Minibinder design against a Pseudomonas TetR/AcrR family regulator

The target is a TetR/AcrR family transcriptional regulator from Pseudomonas.

Target sequence: MRVLTDAKRDAIIDAAAQVFQEDGFEAASMAAIAARVGGSKSTLYRYYNSKEALFVAVSSKAAKSQLLPSLEKLLATEDKDLSTVLTAFGKATLSVVASEAMIKTLRTVISESGRSDIGMLFHEAGPRIAFKLLADFFSVHMDAGSMRRADPDIVTRHLIALFDSETVFPRLMGIRDALTADEIDSAVERAVETFVRGYSV

Starting minibinder: GEEEKQAALRLLERVFQINKARIRSYFGDLLPRLKADPRSTPETIKAAREGFAKSKIALFEETNDIRMAIKRA

This is the structural model for those sequences.
Amino acid sequence: MRVLTDAKRDAIIDAAAQVFQEDGFEAASMAAIAARVGGSKSTLYRYYNSKEALFVAVSSKAAKSQLLPSLEKLLATEDKDLSTVLTAFGKATLSVVASEAMIKTLRTVISESGRSDIGMLFHEAGPRIAFKLLADFFSVHMDAGSMRRADPDIVTRHLIALFDSETVFPRLMGIRDALTADEIDSAVERAVETFVRGYSV
Amino acid sequence: GEEEKQAALRLLERVFQINKARIRSYFGDLLPRLKADPRSTPETIKAAREGFAKSKIALFEETNDIRMAIKRA
């Protein structure tokens, strides 16, 4: 009798990461991943019902470990100056999101989104939670009077769109190669300056 | 069925809002008491704020996990 365990899930994720790295997403198969972990396809399907779900799990685990600390720091800060806290958050976040590894992941998700639900799976695995936590952060600031009132979900989308406009989007489109730390820092500073002007009291 | 899924999602949203309010209430009581206590250090207050942030993140993550499980059922 087989029981789902965190240890087995982690082993599957590690094997999948290796196979995706070696073969790429298109050539990777559930059979190859099962062989790598040393189990059956049947066992693998108990944990992940598709290659898409597994790719998202692999990508999300890596992204979460790199992005969660900056979000936690934002949520724990005592500094009430939005410009300062959002600039620090943006610099830390974009250094990861605009990285080569993350851009490659995002391109894979986008390229497959027209033929599967991989985009929704990806969103549900991390971005949705982050957006809801940011929306709550903004709601707290609005209640405290440090931001003008607006729909916190929309406010969050505006901030992320501004962060992405000079960085993630040109990278995804192949218009830009990798960004330097100075380029990321400057883009964040411009994004936050615009955002704060739009949402100040 | 679909009706049962939607009812479960509505219940989950209500439970989420209750738990979010409980976390806010607990730390809303705790933080002023720590700040007023002369034995408190900046490190103690920082640890409490970090605990509040971690509690909120855990609630949002757990709620999303349950939501996904309901939608997949």

However plausible they seem, all structures and binding effects here are computed predictions, not measurements.

Introducing Lys56Asn + Glu61Tyr + Lys71Asn into the starting binder sharply lowers predicted binding. On the binder's second helix, Lys56 lies against target Leu133 and forms a salt bridge with target Asp136, whereas Asn56 hardly reaches the target. Tyr61 trades a salt bridge with target Lys64 for packing against Lys64 and Leu68, and binder position 71 has no lasting contact either way. The lost charge pairs may matter, but the substitutions cannot be judged separately. The starting design remains the incumbent.

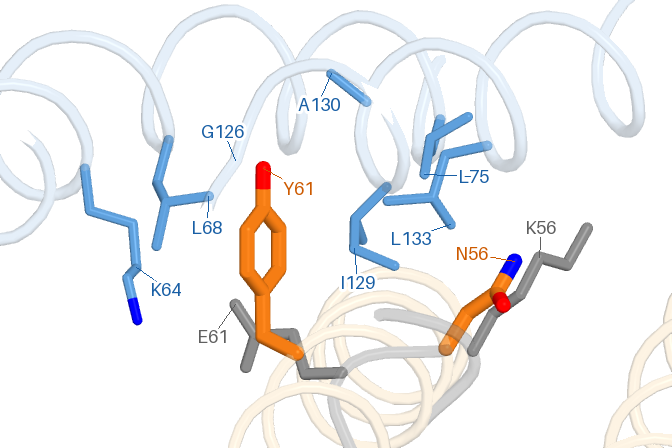
Glu61Tyr + Lys56Asn near target Lys64, Leu68, Leu75, Ile129 and Leu133, with old side chains in gray, new ones in orange and target residues in blue. In every panel, a dashed line is a polar contact in that particular model; the description keeps to bonds found in a majority of the models.

Following Lys56Leu alone, predicted binding is enhanced, and this design becomes the incumbent. Leu56 gives up the salt bridge and only grazes target Leu133 and Asp136, while binder Lys20 gains packing against Asp136 and binder Ala53 against target Glu72. The bridge from position 56 is evidently dispensable, perhaps because Lys20 already pairs with Asp136 and a nonpolar side chain suits the neighboring target leucines.

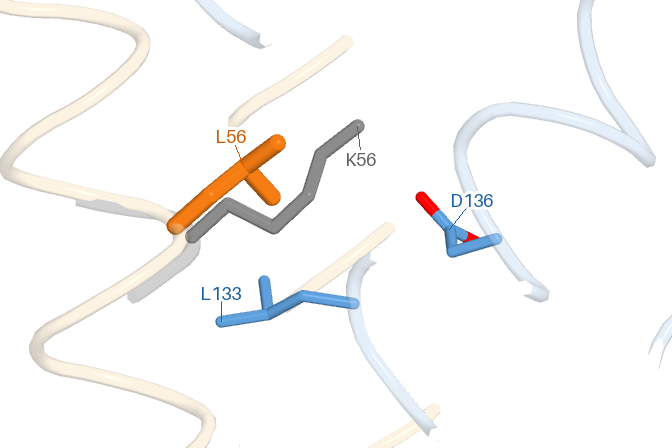
Lys56Leu beside target Leu133 and Asp136.

Arg49Tyr + Phe60Trp + Arg67Asn pushes modelled binding far downward, with no reliable placement of the binder. In the incumbent, Arg49 pairs with target Glu78 and hydrogen-bonds to the backbone of target Ala76 and Thr77. Binder Phe60 rests on target Lys132, Leu133 and Asp136, and binder Arg67 pairs with target Glu124. Contacts all along the second helix change at once, so no single substitution can be blamed.

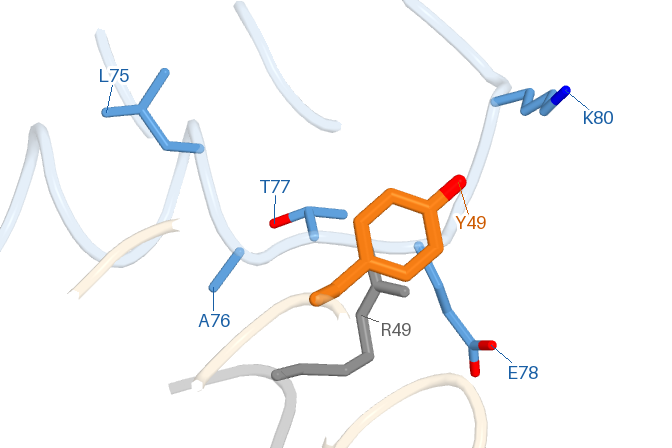
Arg49Tyr near target Ala76, Thr77 and Glu78.

Consider Arg24Gly + Phe52Glu + Glu61Ser. Relative to the incumbent, predicted affinity is lowered. Gly24, on the binder's first helix, loses a salt bridge with target Asp136, and Glu52 loses a faint contact with target Leu75. Ser61 drops the bridge to target Lys64 and most of the packing against target Ile129. The thinner interface is a likely cause, and glycine may also loosen the helix.

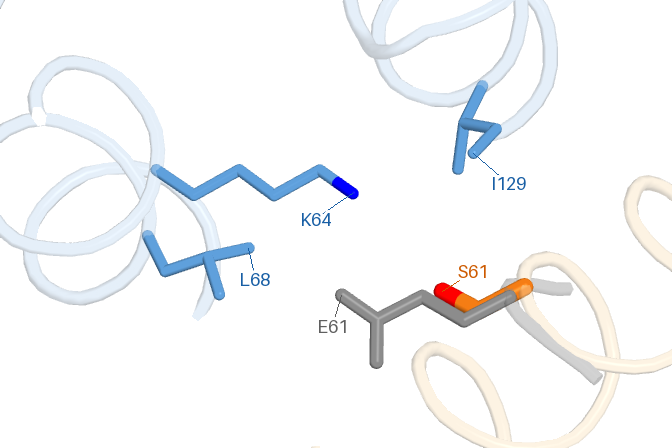
Glu61Ser with target Lys64, Leu68 and Ile129.

Introducing Arg24His + Arg67Trp is predicted to weaken binding greatly. The substitutions remove the arginines that pair with target Asp136 and Glu124, respectively. No dependable complex emerges, so there are no new contacts to explain the result, and the Lys56Leu design stays in place.

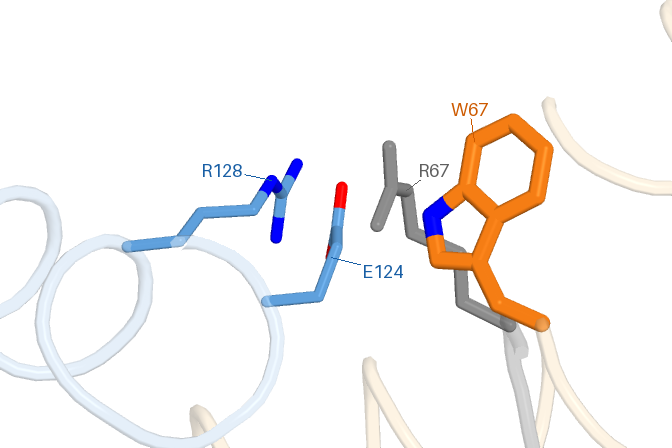
Arg67Trp laid onto the earlier design's pose, beside target Glu124 and Arg128.

Following Arg49Tyr + Phe60Trp, this time with binder Arg67 retained, computed binding is again greatly reduced and the binder's position is uncertain. This pair is therefore damaging even without Arg67Asn. Tyrosine cannot reproduce arginine's charge pairing with target Glu78, and tryptophan may be too large for the place Phe60 occupies on target Lys132 and Leu133. Either or both could be responsible.

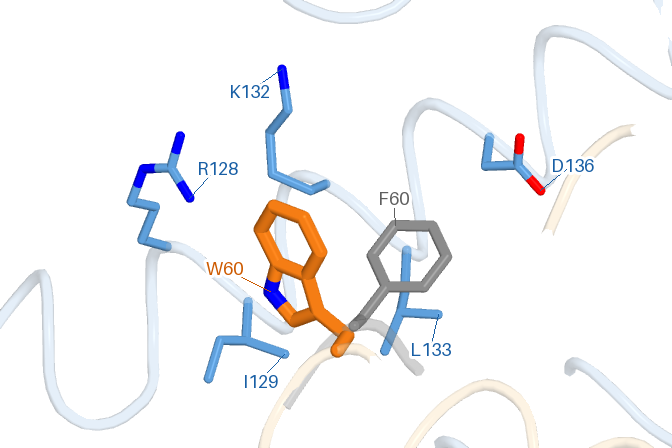
Phe60Trp overlaid on the earlier pose, near target Ile129, Lys132, Leu133 and Asp136.

Basically, Arg24His + Lys35Arg + Lys71Leu moves predicted binding neither up nor down, and the incumbent stays. His24 replaces the salt bridge to target Asp136 with a hydrogen bond and packing, while binder Lys20 loses its own packing there. Arg35 does not keep the bridge that Lys35 makes from the first helix to target Glu78, and Leu71 finds no stable partner. Histidine thus appears able to stand in for arginine at binder position 24, at least in this combination.

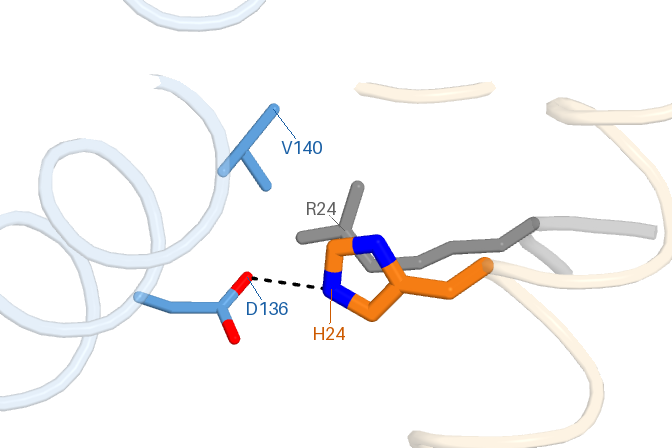
Arg24His next to target Asp136 and Val140.

Consider Lys20Tyr + Ala53Phe. Modelled affinity falls far below the incumbent's. Tyr20 exchanges the salt bridge with target Asp136 for a hydrogen bond and leans on target Lys132. Where the small Ala53 fits against target Glu72, Leu75 and Ala76, Phe53 reaches target Leu68, Leu71, Glu72, Leu75 and Leu133. The binder shifts: its Glu13 and Phe16 pick up contacts around target Arg128, but its Lys54 and Ile57 leave target Glu72, and Ile57 also leaves Leu75. The ring may wedge the second helix out of its seat, a reminder that added contacts need not mean a better fit.

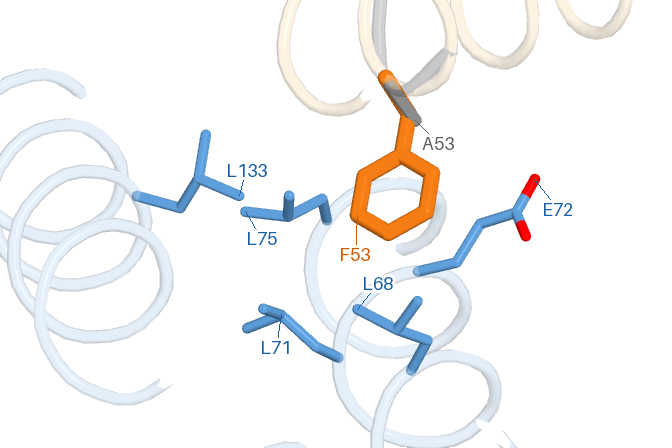
Ala53Phe among target Leu68, Leu71, Glu72, Leu75 and Leu133, with the old binder laid onto the new pose.

Introducing Lys54Asn + Glu61Gln lowers expected binding steeply and leaves no trustworthy pose. In the incumbent, Lys54 lies against target Glu72, and Glu61 pairs with target Lys64. Both substitutions put a neutral amide where a charge complements the target, which may contribute, though the contacts do not account for so large a drop.

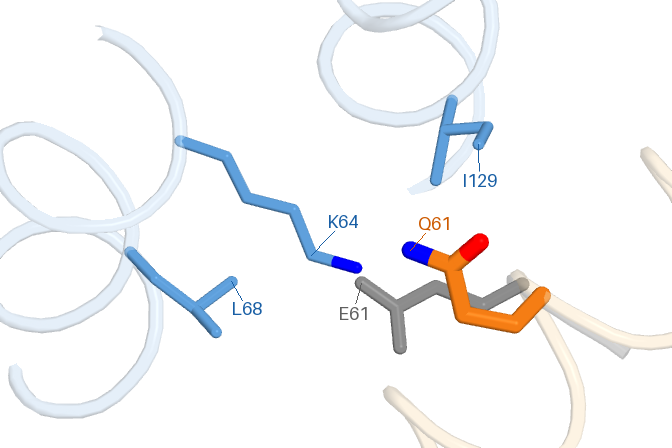
Glu61Gln placed on the earlier pose, with target Lys64, Leu68 and Ile129.

Following Arg67Trp + Arg72His, predicted binding improves, and both join Lys56Leu in the new incumbent. Binder Arg67 pairs with target Glu124 but also sits near the like charge of target Arg128. Trp67 lies against both, plausibly relieving that repulsion while covering their side chains. At the end of the second helix, His72 touches target Met120 and hydrogen-bonds to Glu124, where Arg72 has no lasting contact. Binder Leu56 also settles against target Leu75. Since Trp67 fares badly alongside Arg24His, its effect seems to depend on context, and the gain belongs to the pair.

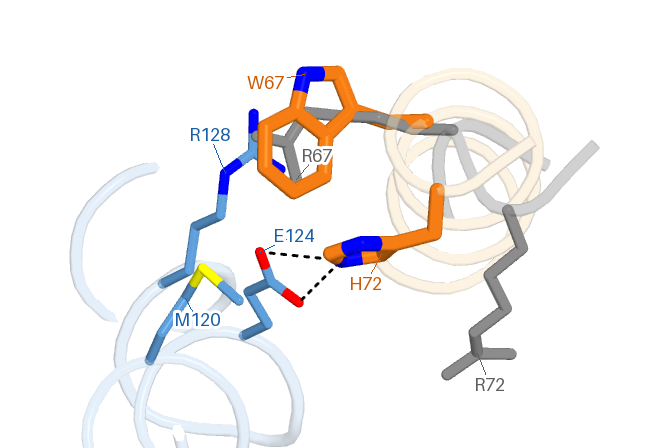
Arg67Trp + Arg72His with target Met120, Glu124 and Arg128.

Lys20His + Ile57Leu + Phe60Pro drives computed binding far down, and the binder cannot be placed with confidence. The design alters the Lys20 salt bridge to target Asp136, the fit of Ile57 among target Leu71, Glu72, Leu75 and Leu133, and the aromatic packing of binder Phe60. Proline in mid-helix is a natural suspect because it breaks backbone hydrogen bonding, but it is not tested alone.

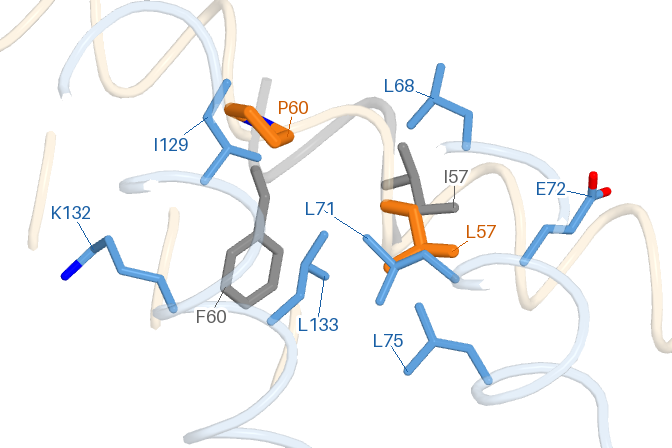
Ile57Leu + Phe60Pro laid onto the earlier pose, near target Leu71, Glu72, Leu75, Lys132 and Leu133.

Consider Thr44Gln. Against the incumbent, predicted affinity is much lower, with no well-defined complex. Binder Thr44 makes no persistent contact with the target, so contacts do not explain this. It lies early in the second helix and might support the binder's own fold.

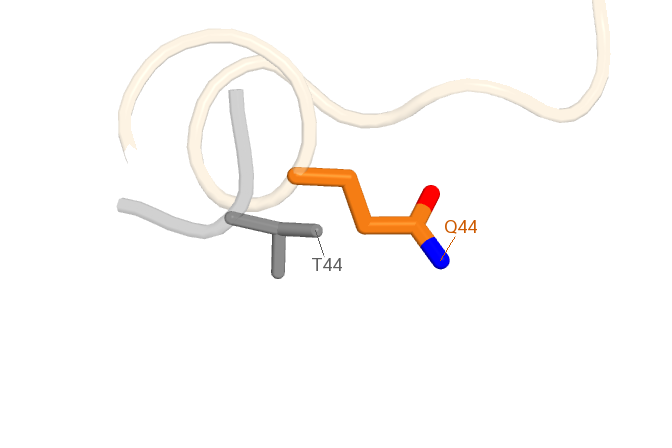
Thr44Gln, with no target residue close enough to be drawn.

Introducing Phe60Met + Glu61Asp cuts modelled binding severely. Met60 keeps contact with target Lys132 and reaches Ile129, but loses the ring's contacts with Leu133 and Asp136. The shorter Asp61 still pairs with target Lys64 but no longer lies against Ile129. The pose shifts, and binder Leu56 comes off target Leu75. Keeping the charge pair apparently cannot make up for disturbed nonpolar packing.

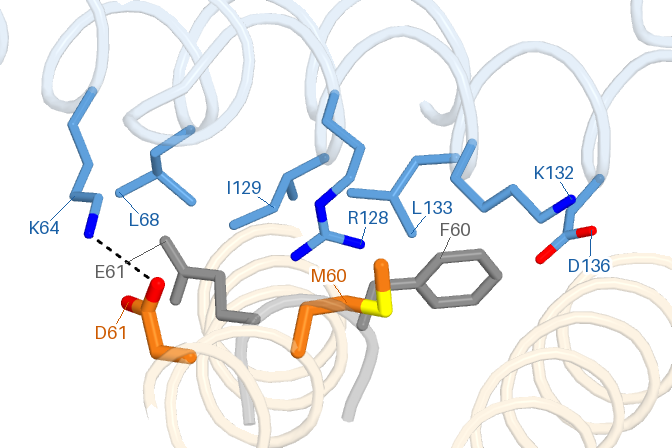
Phe60Met + Glu61Asp with target Lys64, Ile129, Lys132, Leu133 and Asp136.

Following Asn64Gln + Trp67Tyr, expected binding is much reduced, and no convincing pose is found. In the incumbent, Asn64 hydrogen-bonds to target Arg128 and the backbone of target Glu124, and touches target Ile129. Glutamine's extra carbon may spoil that geometry, and tyrosine offers Glu124 and Arg128 a smaller ring than Trp67 does. Their separate effects are unknown.

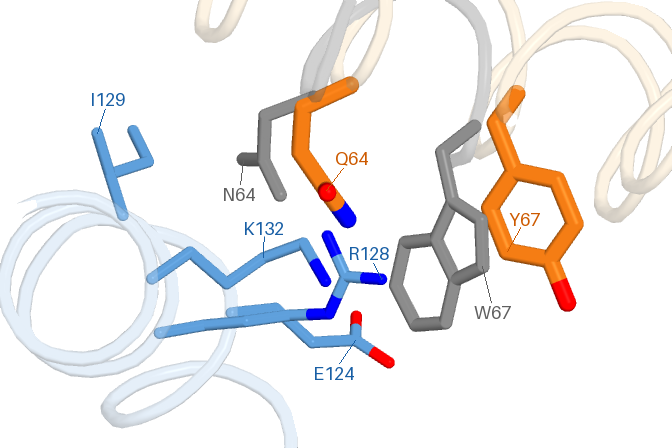
Asn64Gln + Trp67Tyr overlaid on the earlier pose, beside target Glu124, Arg128, Ile129 and Lys132.

Arg24His + Pro32Ala + Glu61Ile pushes predicted binding upward, and all three are carried into the incumbent. His24 hydrogen-bonds to target Asp136 in place of the salt bridge, and binder position 32 has no stable target contact before or after. Ile61 gives up the bridge to target Lys64 but packs against target Leu68 as well as Ile129, and binder Leu56 gains contact with target Leu133. A compact hydrophobic side chain may suit this patch better than the Tyr, Ser, Gln or Asp tried at 61, although none is tested alone. His24 and Trp67 now coexist, so they are not inherently incompatible.

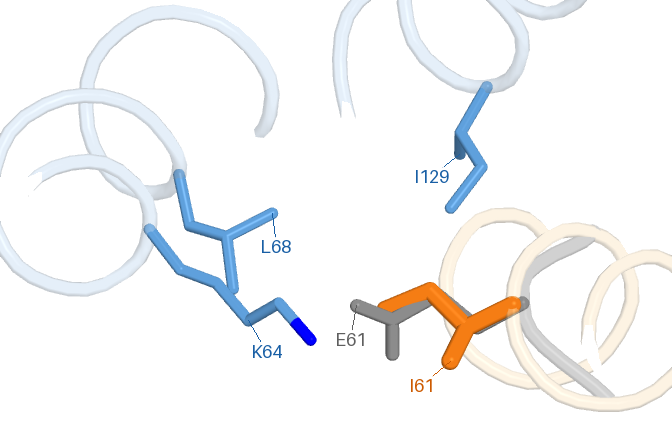
Glu61Ile beside target Lys64, Leu68 and Ile129.

Consider His24Leu + Arg49Leu. Computed affinity is far lower than the new incumbent's, and the binder has no assured position. Leucine side chains can supply neither the His24 hydrogen bond to target Asp136 nor the Arg49 links to target Glu78 and the Ala76 backbone. These acidic sites probably favor polar partners.

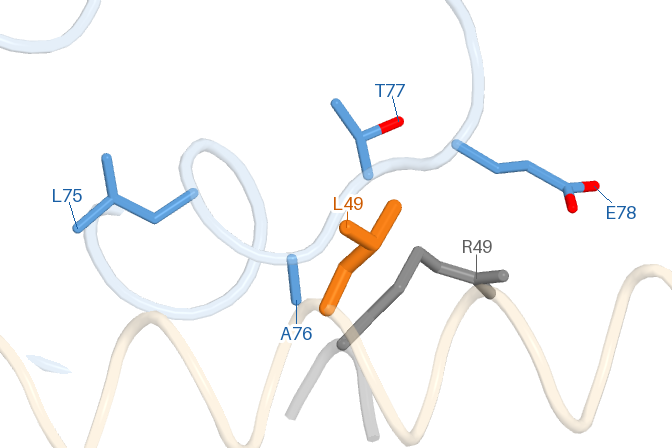
Arg49Leu placed on the earlier pose, near target Leu75, Ala76, Thr77 and Glu78.

Introducing Ala53Leu + Lys54Ile strongly lowers predicted binding, with no reliable complex to inspect. In the incumbent, Ala53 sits against target Glu72, Leu75 and Ala76, while Lys54 only brushes Glu72. Crowding at 53 would agree with the Ala53Phe design, but both designs that replace Lys54 also fare badly, so the cause stays open.

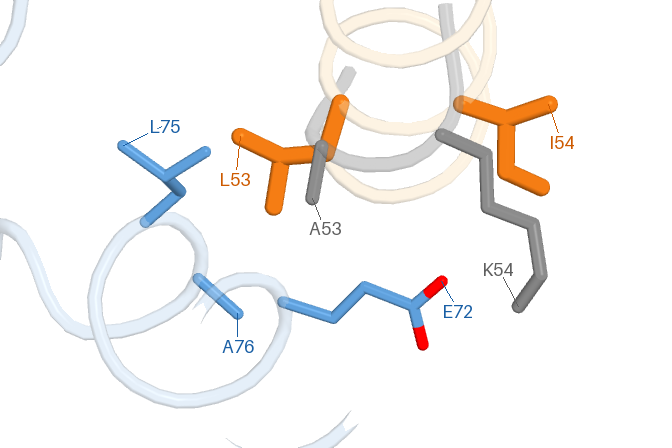
Ala53Leu + Lys54Ile with target Glu72, Leu75 and Ala76.

The best design overall carries Arg24His + Pro32Ala + Lys56Leu + Glu61Ile + Arg67Trp + Arg72His. It is predicted to bind far better than the start, and its interface is modelled with confidence.

Final sequence: GEEEKQAALRLLERVFQINKARIHSYFGDLLARLKADPRSTPETIKAAREGFAKSLIALFIETNDIWMAIKHA

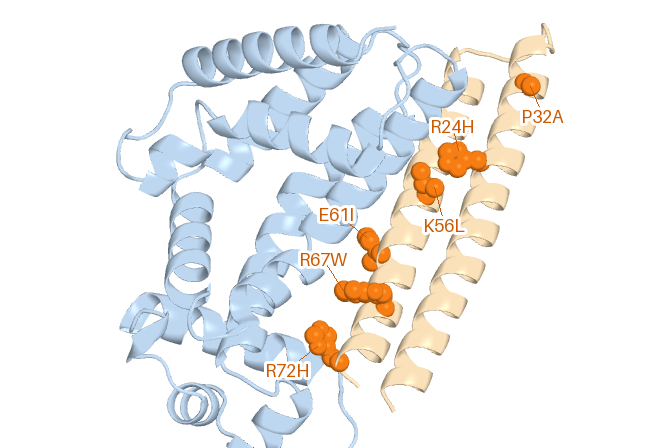
The whole final complex, with the target in pale blue, the binder in pale orange and the side chains that differ from the start as orange spheres.

For this target, the predictions favor a binder helix with a nonpolar center. Binder Ala53, Leu56, Ile57, Phe60 and Ile61 cover target Leu68, Leu71, Leu75, Ile129 and Leu133, with a small side chain at 53, aliphatic ones at 56, 57 and 61, and a phenyl ring at 60. Polar partners meet the surrounding acidic residues: binder Arg49 at target Glu78, binder Lys20 and His24 at target Asp136, and binder Asn64, Lys71 and His72 at target Glu124. Alongside His72, an uncharged tryptophan at binder position 67 is favored next to target Arg128.

The predictions disfavor designs that add bulk at binder position 53, replace Arg49, Lys54 or Phe60, or lengthen Asn64, although all of that evidence comes from combined substitutions. They also favor keeping binder Thr44, which shows that a residue without target contacts is not necessarily free to change.